A minibinder for the exposed strand of a DUF4019 protein

A tryptophan stands at one end of a β-strand in the DUF4019 domain-containing protein from Burkholderiaceae, its broad indole ring beginning a stretch that continues through an arginine pair to a tyrosine. This stretch is the site addressed by a 91-residue minibinder. All structures and outcomes here are computed rather than measured, with the effect of each edit inferred from how a prediction rates the interface.

The target sequence is: MNARLPLTRARWLIGCAAASIALGAHAQSAGESADALLRDSDAVFKQLDAGQYGAVWTDAAAFVKARIKQDQFAADMQHARQSVGAVSRRGWAQVTRIRYTNASTTPDGLYANVDYTTTLTSGATVYEKLSFRLEDDGRWHLTGYVPRQSQNFAQ

The starting binder is: MKIKPKKLSEEQIEEIVELLSDKKNFVENVKKIIDKFENIKVKLILSDGNKYADIILLDENGEEILDFLPGGPVTPEEAEKLKELFRKASQ

The two are predicted to dock like this:
Amino acid sequence: MNARLPLTRARWLIGCAAASIALGAHAQSAGESADALLRDSDAVFKQLDAGQYGAVWTDAAAFVKARIKQDQFAADMQHARQSVGAVSRRGWAQVTRIRYTNASTTPDGLYANVDYTTTLTSGATVYEKLSFRLEDDGRWHLTGYVPRQSQNFAQ
Amino acid sequence: MKIKPKKLSEEQIEEIVELLSDKKNFVENVKKIIDKFENIKVKLILSDGNKYADIILLDENGEEILDFLPGGPVTPEEAEKLKELFRKASQ
């Protein structure tokens, strides 16, 4: 019970009646969490843009490192990152945190996606998603990188 | 034996994320989520002068399943529609 929003808060938060109190507390907490995740995403992009794909693997999530050897991971990241081309700027479009339980191939835990709208030096727009898992060390560790040509953020 | 409400599957979570990611129809899609998924509670947090709408999904025990924070603002009209939607849903 205490690991969730209090029951009284959940009832009030269904409607706007709790908005001002919940907005203050939640906005502060969400901003803190989102800021840390956005900083971690920026660090990953610096490595990807610099071609340091093996270094990205070093700090990836433990289950990813157990499933994929560093050389194969680096080759996959290189292929994905090179499909994008030269980046002019990135703007984050959304942060989604998801708690998975009893998933078939995804270990239980707290996950996060950071979706970006990316402007290339050519002027073209692409969409990039970084995915992370929160591990026992209290840090977000990368689980995936997916560039896309369409605006569909869920894919 | 008791029958408990079904938890969201990975497929259902993906559907919800797709709906929330479609910014053109954001308010309508939040309504669809509220109407379609009976086993969850949907919470709205408006921040920075009602510019950003954080959507939180809770299971029946009040545990957080999903927290969606869009990077771009909602319009003042969308914010008012969201507030009204959640007021009605609380009745």
């Amino acid at each position: 019970m205490n690991a969730r929003l209090p029951l009284t808060r959940a009832r009030w938060l269904i409607g706007c009646a709790a908005a001002s109190i919940a907005l203050g507390a939640h906005a502060q907490s969400a901003g803190e969490s989102a800021d840390a995740l956005l900083r971690d995403s920026d660090a990953v992009f610096k490595q990807l843009d610099a071609g340091q794909y093996g270094a990205v693997w070093t700090d990836a999530a433990a289950f990813v490192k157990a499933r994929i050897k560093q050389d194969q991971f680096a080759a996959d990241m290189q292929h994905a990152r090179q499909s994008v081309g030269a980046v002019s700027r990135r703007g984050w479009a959304q942060v989604t945190r998801i708690r998975y339980t009893n998933a078939s191939t995804t270990p239980d835990g707290l996950y996060a996606n950071v979706d970006y709208t990316t402007t290339l030096t050519s002027g073209a727009t692409v969409y990039e998603k970084l995915s992370f898992r929160l591990e026992d060390d209290g840090r977000w560790h990368l689980t995936g990188y997916v560039p896309r040509q369409s605006q569909n953020f869920a894919q | 034996m008791k029958i408990k409400p079904k938890k969201l599957s990975e497929e259902q979570i993906e559907e919800i994320v797709e709906l929330l990611s479609d910014k053109k129809n954001f308010v309508e899609n939040v309504k669809k989520i509220i109407d379609k998924f009976e086993n969850i509670k949907v919470k709205l947090i408006l921040s920075d002068g009602n510019k950003y709408a954080d959507i939180i999904l809770l299971d029946e025990n009040g545990e957080e399943i999903l927290d969606f924070l869009p990077g771009g603002p909602v319009t003042p009209e969308e914010a008012e529609k969201l507030k009204e939607l959640f007021r009605k849903a609380s009745q």

In the starting model, the binder's third strand pairs with the target's strand, its Ile65, Asp67, Leu69 and Gly71 making backbone hydrogen bonds to target Arg99, Arg97, Val95 and Ala93, respectively. The binder's first helix lies alongside, reaching target Gln94, Ile98 and Tyr100. Edited positions always belong to the binder, and each candidate is made from and compared with the current lead, initially this design.

The first candidate combines Val17Tyr and Glu18Asn in the first helix, and predicted affinity falls sharply. In the lead, Val17 grazes target Thr96 and Ile98, while Glu18 rests against target Ala154. The variant cannot be placed reliably, so its contacts are unknown. A bulky ring may fit poorly in the valine's space, but the two edits cannot be separated.

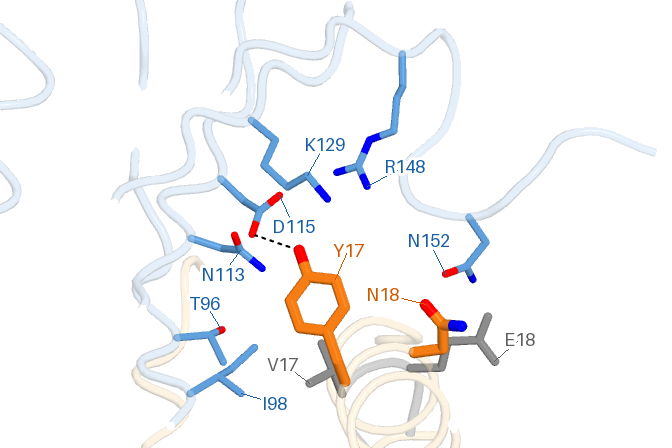
Val17Tyr and Glu18Asn with target residues including Thr96 and Ile98, with old side chains gray, new ones orange and the target's residues blue. Only one of the repeated predictions is pictured each time, with dashes for its possible hydrogen bonds; the discussion ignores those that don't recur across predictions.

Lys7Arg, in the opening loop, and Glu14Ser, in the first helix, together come out far behind in the prediction. Lys7 only brushes target Thr101, Glu14 has no consistent partner, and the variant has no dependable pose. Such sparse contacts do not explain the loss.

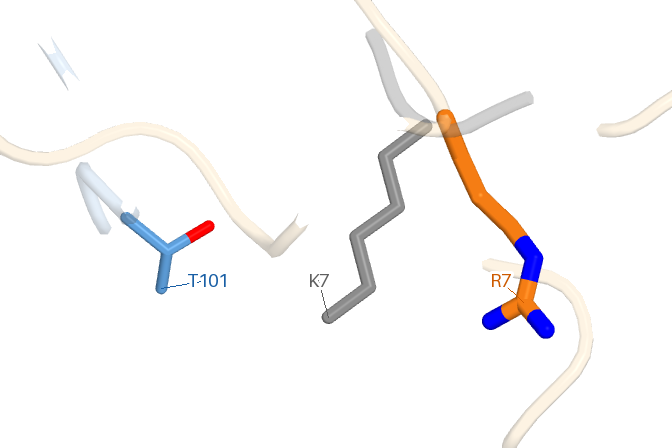
Lys7Arg beside target Thr101.

The loop edit Lys23Arg is predicted to stabilize the complex. The lysine makes no lasting contact, whereas the arginine, with the same charge on a broader group, just reaches target Phe153 as the binder shifts. That touch seems too light to be the whole explanation. This candidate becomes the current lead.

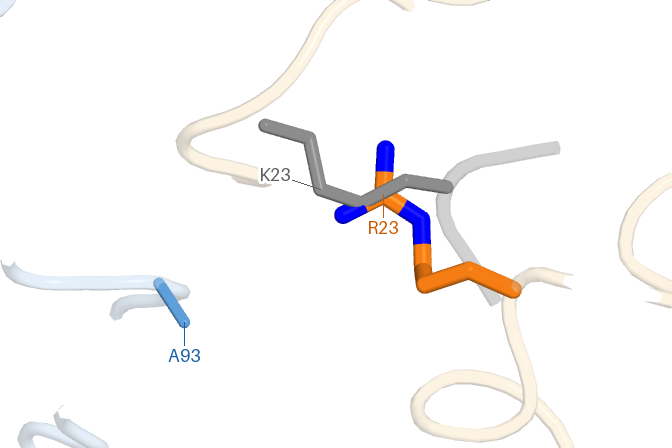
Lys23Arg with target Ala93.

With Ser47Phe in the first strand and Leu69Ile in the third, predicted affinity rises. Phe47 packs against target Gly31, where the serine had no steady partner. Position 69 keeps its backbone bond to target Val95, but its packing moves from target Arg9 and Val95 to Trp92. In the shifted pose, binder Lys7 gains a hydrogen bond to target Thr101, while binder Glu10 and Leu66 lose contacts with target Thr106 and Thr96, respectively. Added nonpolar contact and isoleucine's preference for strands could both contribute, and both edits are carried forward.

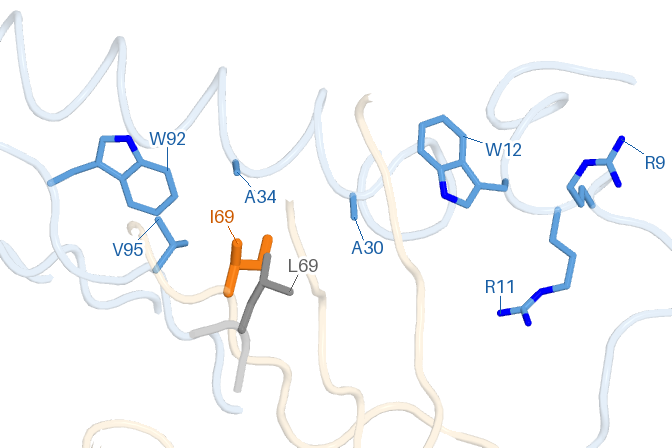
Leu69Ile among target residues including Trp92 and Val95.

Glu10Asp in the first helix, paired with Ile34Asp in the second, is computed to be unfavorable. Glu10 packs on target Ala103, whereas the shorter aspartate merely skims target Tyr100. Position 34 has no stable contact in either form, although replacing a hydrophobic residue with a charge could disturb the binder's own fold.

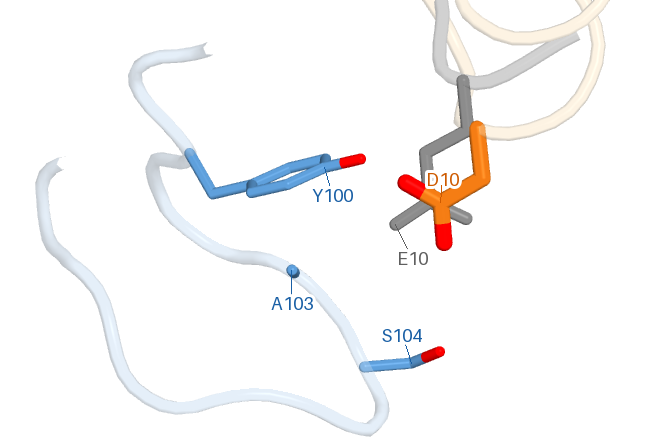
Glu10Asp near target Tyr100, Ala103 and Ser104.

On its own, Asp54Thr in the second strand is predicted to destabilize the complex greatly. The aspartate's faint contact with target Ala30 disappears, the pose moves, and binder Leu66 regains target Thr96. These small changes hardly account for the result, which suggests an indirect role for the aspartate's charge or shape.

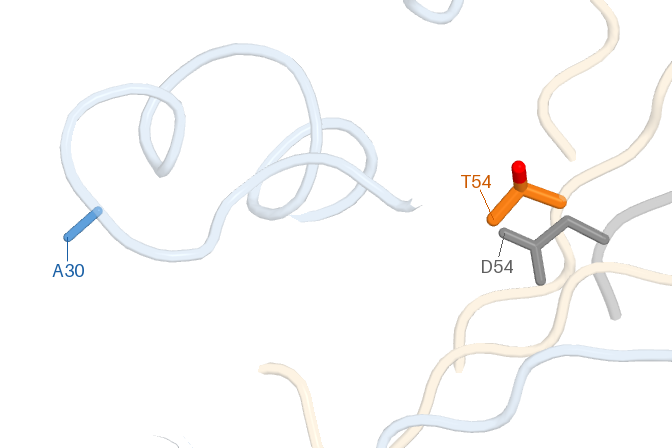
Asp54Thr beside target Ala30.

The next candidate carries Ile13Val, Pro70Tyr, Gly71His and Ala89Asn, and it comes out far behind in the prediction. Helical position 13 still packs on target Ile98, strand position 70 still skims target residues 92 to 94, and position 89 in the last helix has no steady contact. His71, just past the strand, keeps the backbone bond to target Ala93 and adds packing and hydrogen bonds at target Trp92. Elsewhere, binder Lys7 loses its bond to target Thr101 and Leu66 picks up target Thr96. Replacing proline and glycine may strain the backbone, but no single edit can be blamed, and the added contacts do not secure a better prediction.

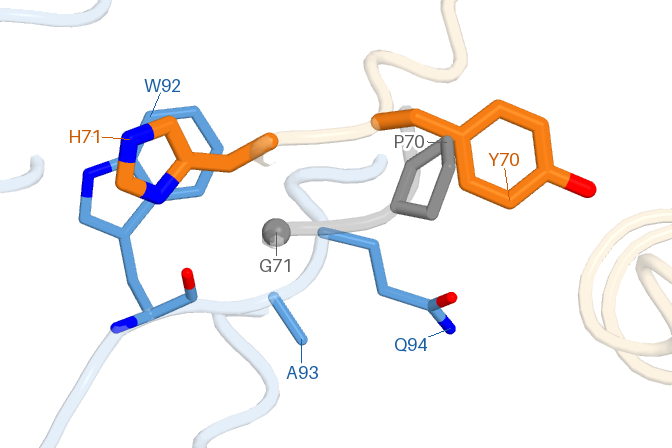
Gly71His and Pro70Tyr against target Trp92, Ala93 and Gln94.

Predicted affinity drops steeply when Lys43Leu in the first strand accompanies Asp67Asn in the third. Leu43 gains packing on target Leu23. Asn67 preserves the backbone bond and packing with target Arg97, but the neutral amide cannot keep the salt bridge. Losing that charge pair is the likeliest cause, though it is not tested alone.

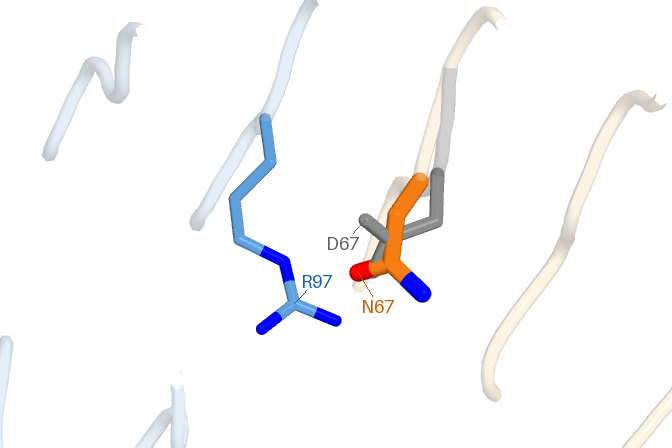
Asp67Asn opposite target Arg97.

Ile45Val, Leu66Gln, Ile69Met and Pro70Val are jointly computed to be highly unfavorable. In the lead, Ile45 in the first strand has no regular partner, while on the pairing strand Leu66 packs on target Ile98, Ile69 packs on target Trp92 and Pro70 lightly meets the same ring. No trustworthy pose emerges for the variant. A polar glutamine and a flexible methionine may suit these nonpolar contacts poorly.

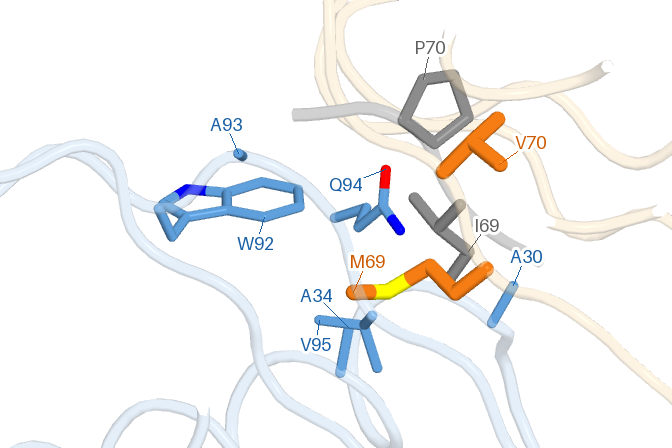
Ile69Met and Pro70Val with target residues including Trp92 and Val95.

Glu14Asp with Asp54Asn comes out behind in the prediction. Asp14 in the first helix acquires packing on target Ala154, while Asn54 gives up the light touch on target Ala30. Since asparagine nearly matches aspartate in shape, the result is consistent with a role for charge at position 54, although the helix edit may also matter.

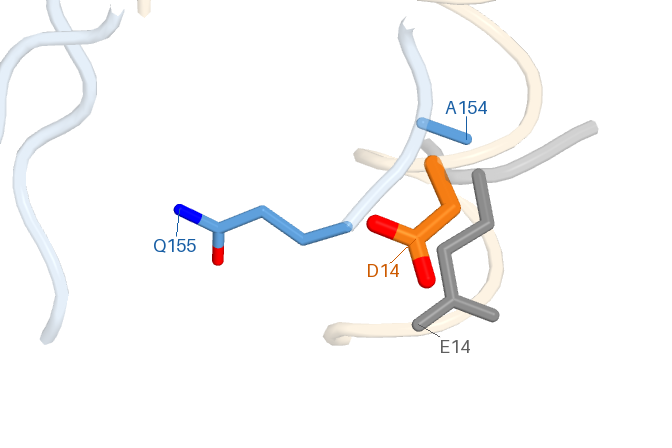
Glu14Asp near target Ala154 and Gln155.

Val42Thr, in the first strand, leaves predicted affinity essentially unchanged. The pose shifts, but neither of these similarly shaped side chains engages the target consistently. The current lead is retained.

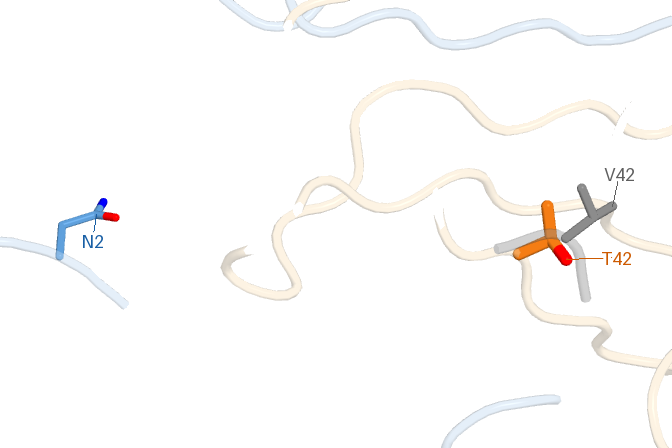
Val42Thr with target Asn2.

The pair Phe47Gln and Glu64Asp is predicted to destabilize the complex severely. In the lead, Phe47 lies on target Gly31, and Glu64, in the loop before the pairing strand, brushes target His26 and Arg99. The variant's position is too uncertain to interpret, so loss of the aromatic ring is only one possible cause.

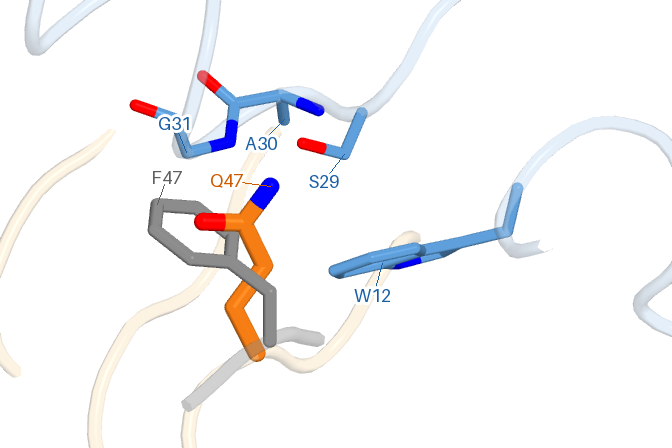
Phe47Gln with target residues including Ala30 and Gly31.

A candidate joining Val42Thr to the loop edits Glu38Pro, Asn39Gly and Val74Ile is computed to be favorable. None of the four positions holds a steady contact before or after, but the pose adjusts and the backbone of binder Glu64 gains a hydrogen bond to target Arg99. Proline followed by glycine often suits a turn, so the benefit may arise within the binder. Val42Thr alone made no clear difference, which points to the other edits or their combination. All four pass into the current lead.

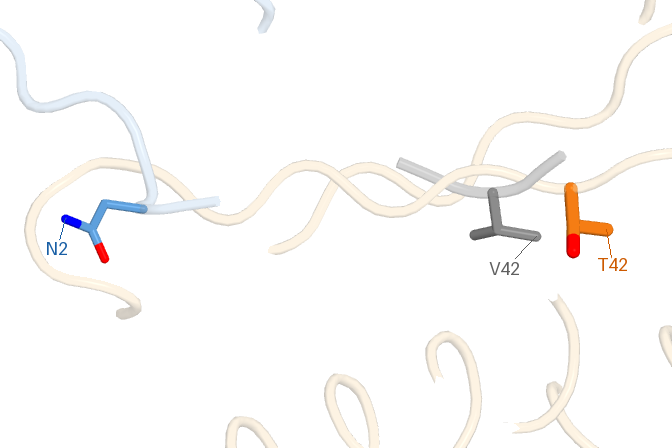
Val42Thr, one of this candidate's edits, with target Asn2.

Phe47Ser restores the starting residue, and predicted affinity falls. In this lead the phenylalanine only grazes target Arg4, and the serine similarly grazes target Ala30 and Gly31 in a shifted pose. The single edit shows that the prediction prefers phenylalanine here, although such slight contacts do not show why.

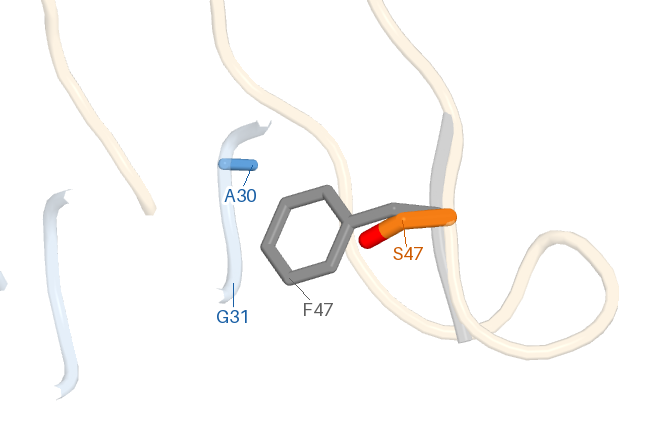
Phe47Ser near target Ala30 and Gly31.

Combining Asp54Thr with Ile69Leu is predicted to destabilize the complex. Leu69 retains both the packing on target Trp92 and the backbone bond to target Val95, while Thr54 again loses touch with target Ala30. The earlier result for Asp54Thr alone makes it the more likely cause, leaving the choice between leucine and isoleucine unresolved.

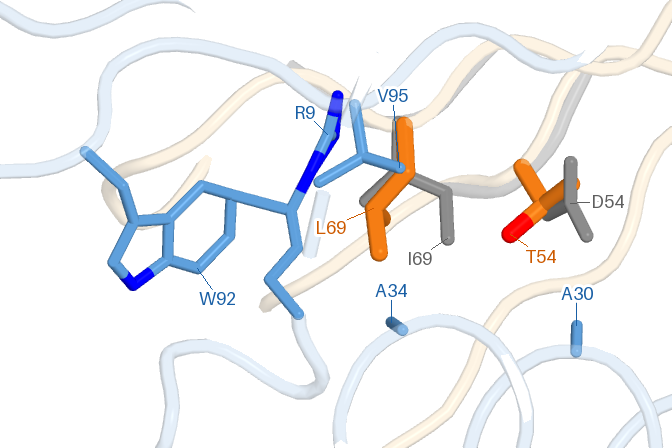
Ile69Leu and Asp54Thr with target residues including Ala30, Trp92 and Val95.

Glu64Met and Phe68Tyr together come out about level in the prediction. The bond from position 64 to target Arg99 survives, as expected for one made by the backbone. On the pairing strand, Tyr68 adds a hydrogen bond to target Gln94 but gives up packing on target Thr96. Binder Glu18 gains target Ala154, while Glu10 loses target Ala103. These exchanges may offset one another, and neither edit is kept.

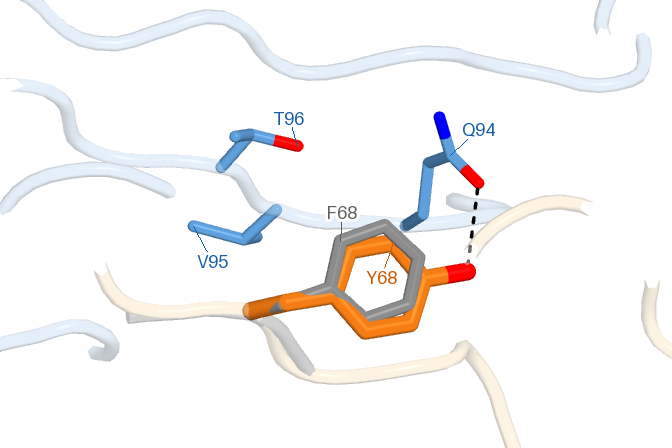
Phe68Tyr beside target Gln94, Val95 and Thr96.

Two second-strand edits, Tyr52Leu and Asp54Arg, are together computed to be unfavorable. Leu52 loses the tyrosine's packing on target Trp92, and Arg54 brings a positive charge close to target Arg97. Either could be costly. The likely repulsion also suggests why every candidate replacing Asp54 falls behind, since a negative charge may suit the surroundings of that arginine.

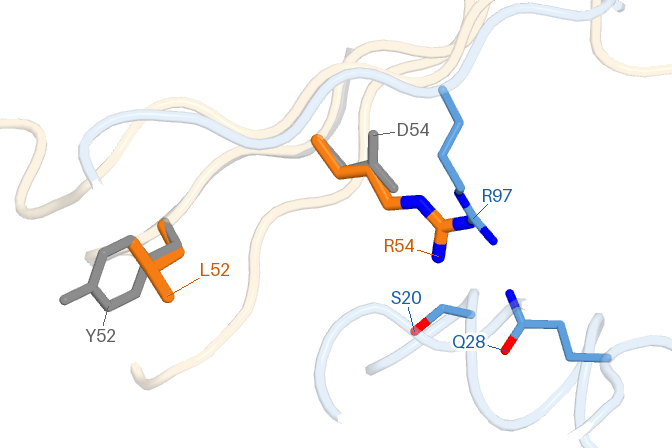
Asp54Arg and Tyr52Leu with target Ser20, Gln28 and Arg97.

The best design overall therefore carries Lys23Arg, Glu38Pro, Asn39Gly, Val42Thr, Ser47Phe, Leu69Ile and Val74Ile. It comes out far ahead of the start in the prediction, and its interface is modelled with confidence.

Its sequence is: MKIKPKKLSEEQIEEIVELLSDRKNFVENVKKIIDKFPGIKTKLILFDGNKYADIILLDENGEEILDFIPGGPITPEEAEKLKELFRKASQ

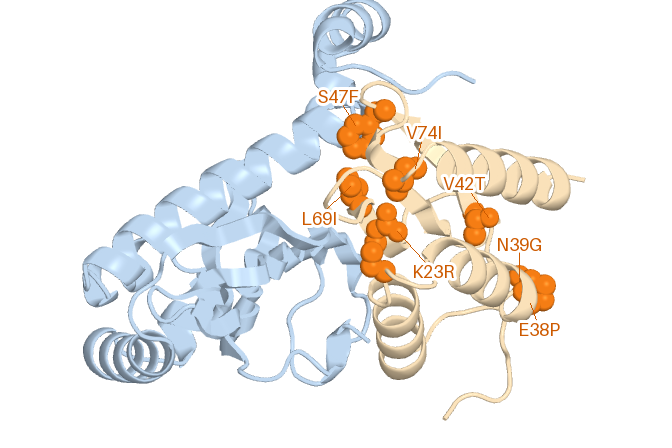
The whole final complex, with the target pale blue, the binder pale orange and side chains that differ from the start as orange spheres.

The predictions favor a binder that pairs its residues 65, 67, 69 and 71 with the backbone of target Arg99, Arg97, Val95 and Ala93. In the best model, target Trp92 is met by an aromatic residue at binder position 52 and a branched aliphatic one at 69. Target Ile98 takes nonpolar side chains at 13 and 66, while target Gln94 and Thr96 take an aromatic ring at 68. The first helix adds a hydrogen bond from Ser21 to target Gln94 and a long Glu10 side chain against target Tyr100 and Ala103.

The predictions also favor aspartate at binder position 67, opposite target Arg97, and at 54, along with arginine over lysine at 23 and phenylalanine over serine at 47. They argue against removing either aspartate or placing a positive charge near target Arg97. More tentatively, because the evidence comes from combined edits, they discourage a polar residue at 66 and bulky replacements at 17, 70 and 71.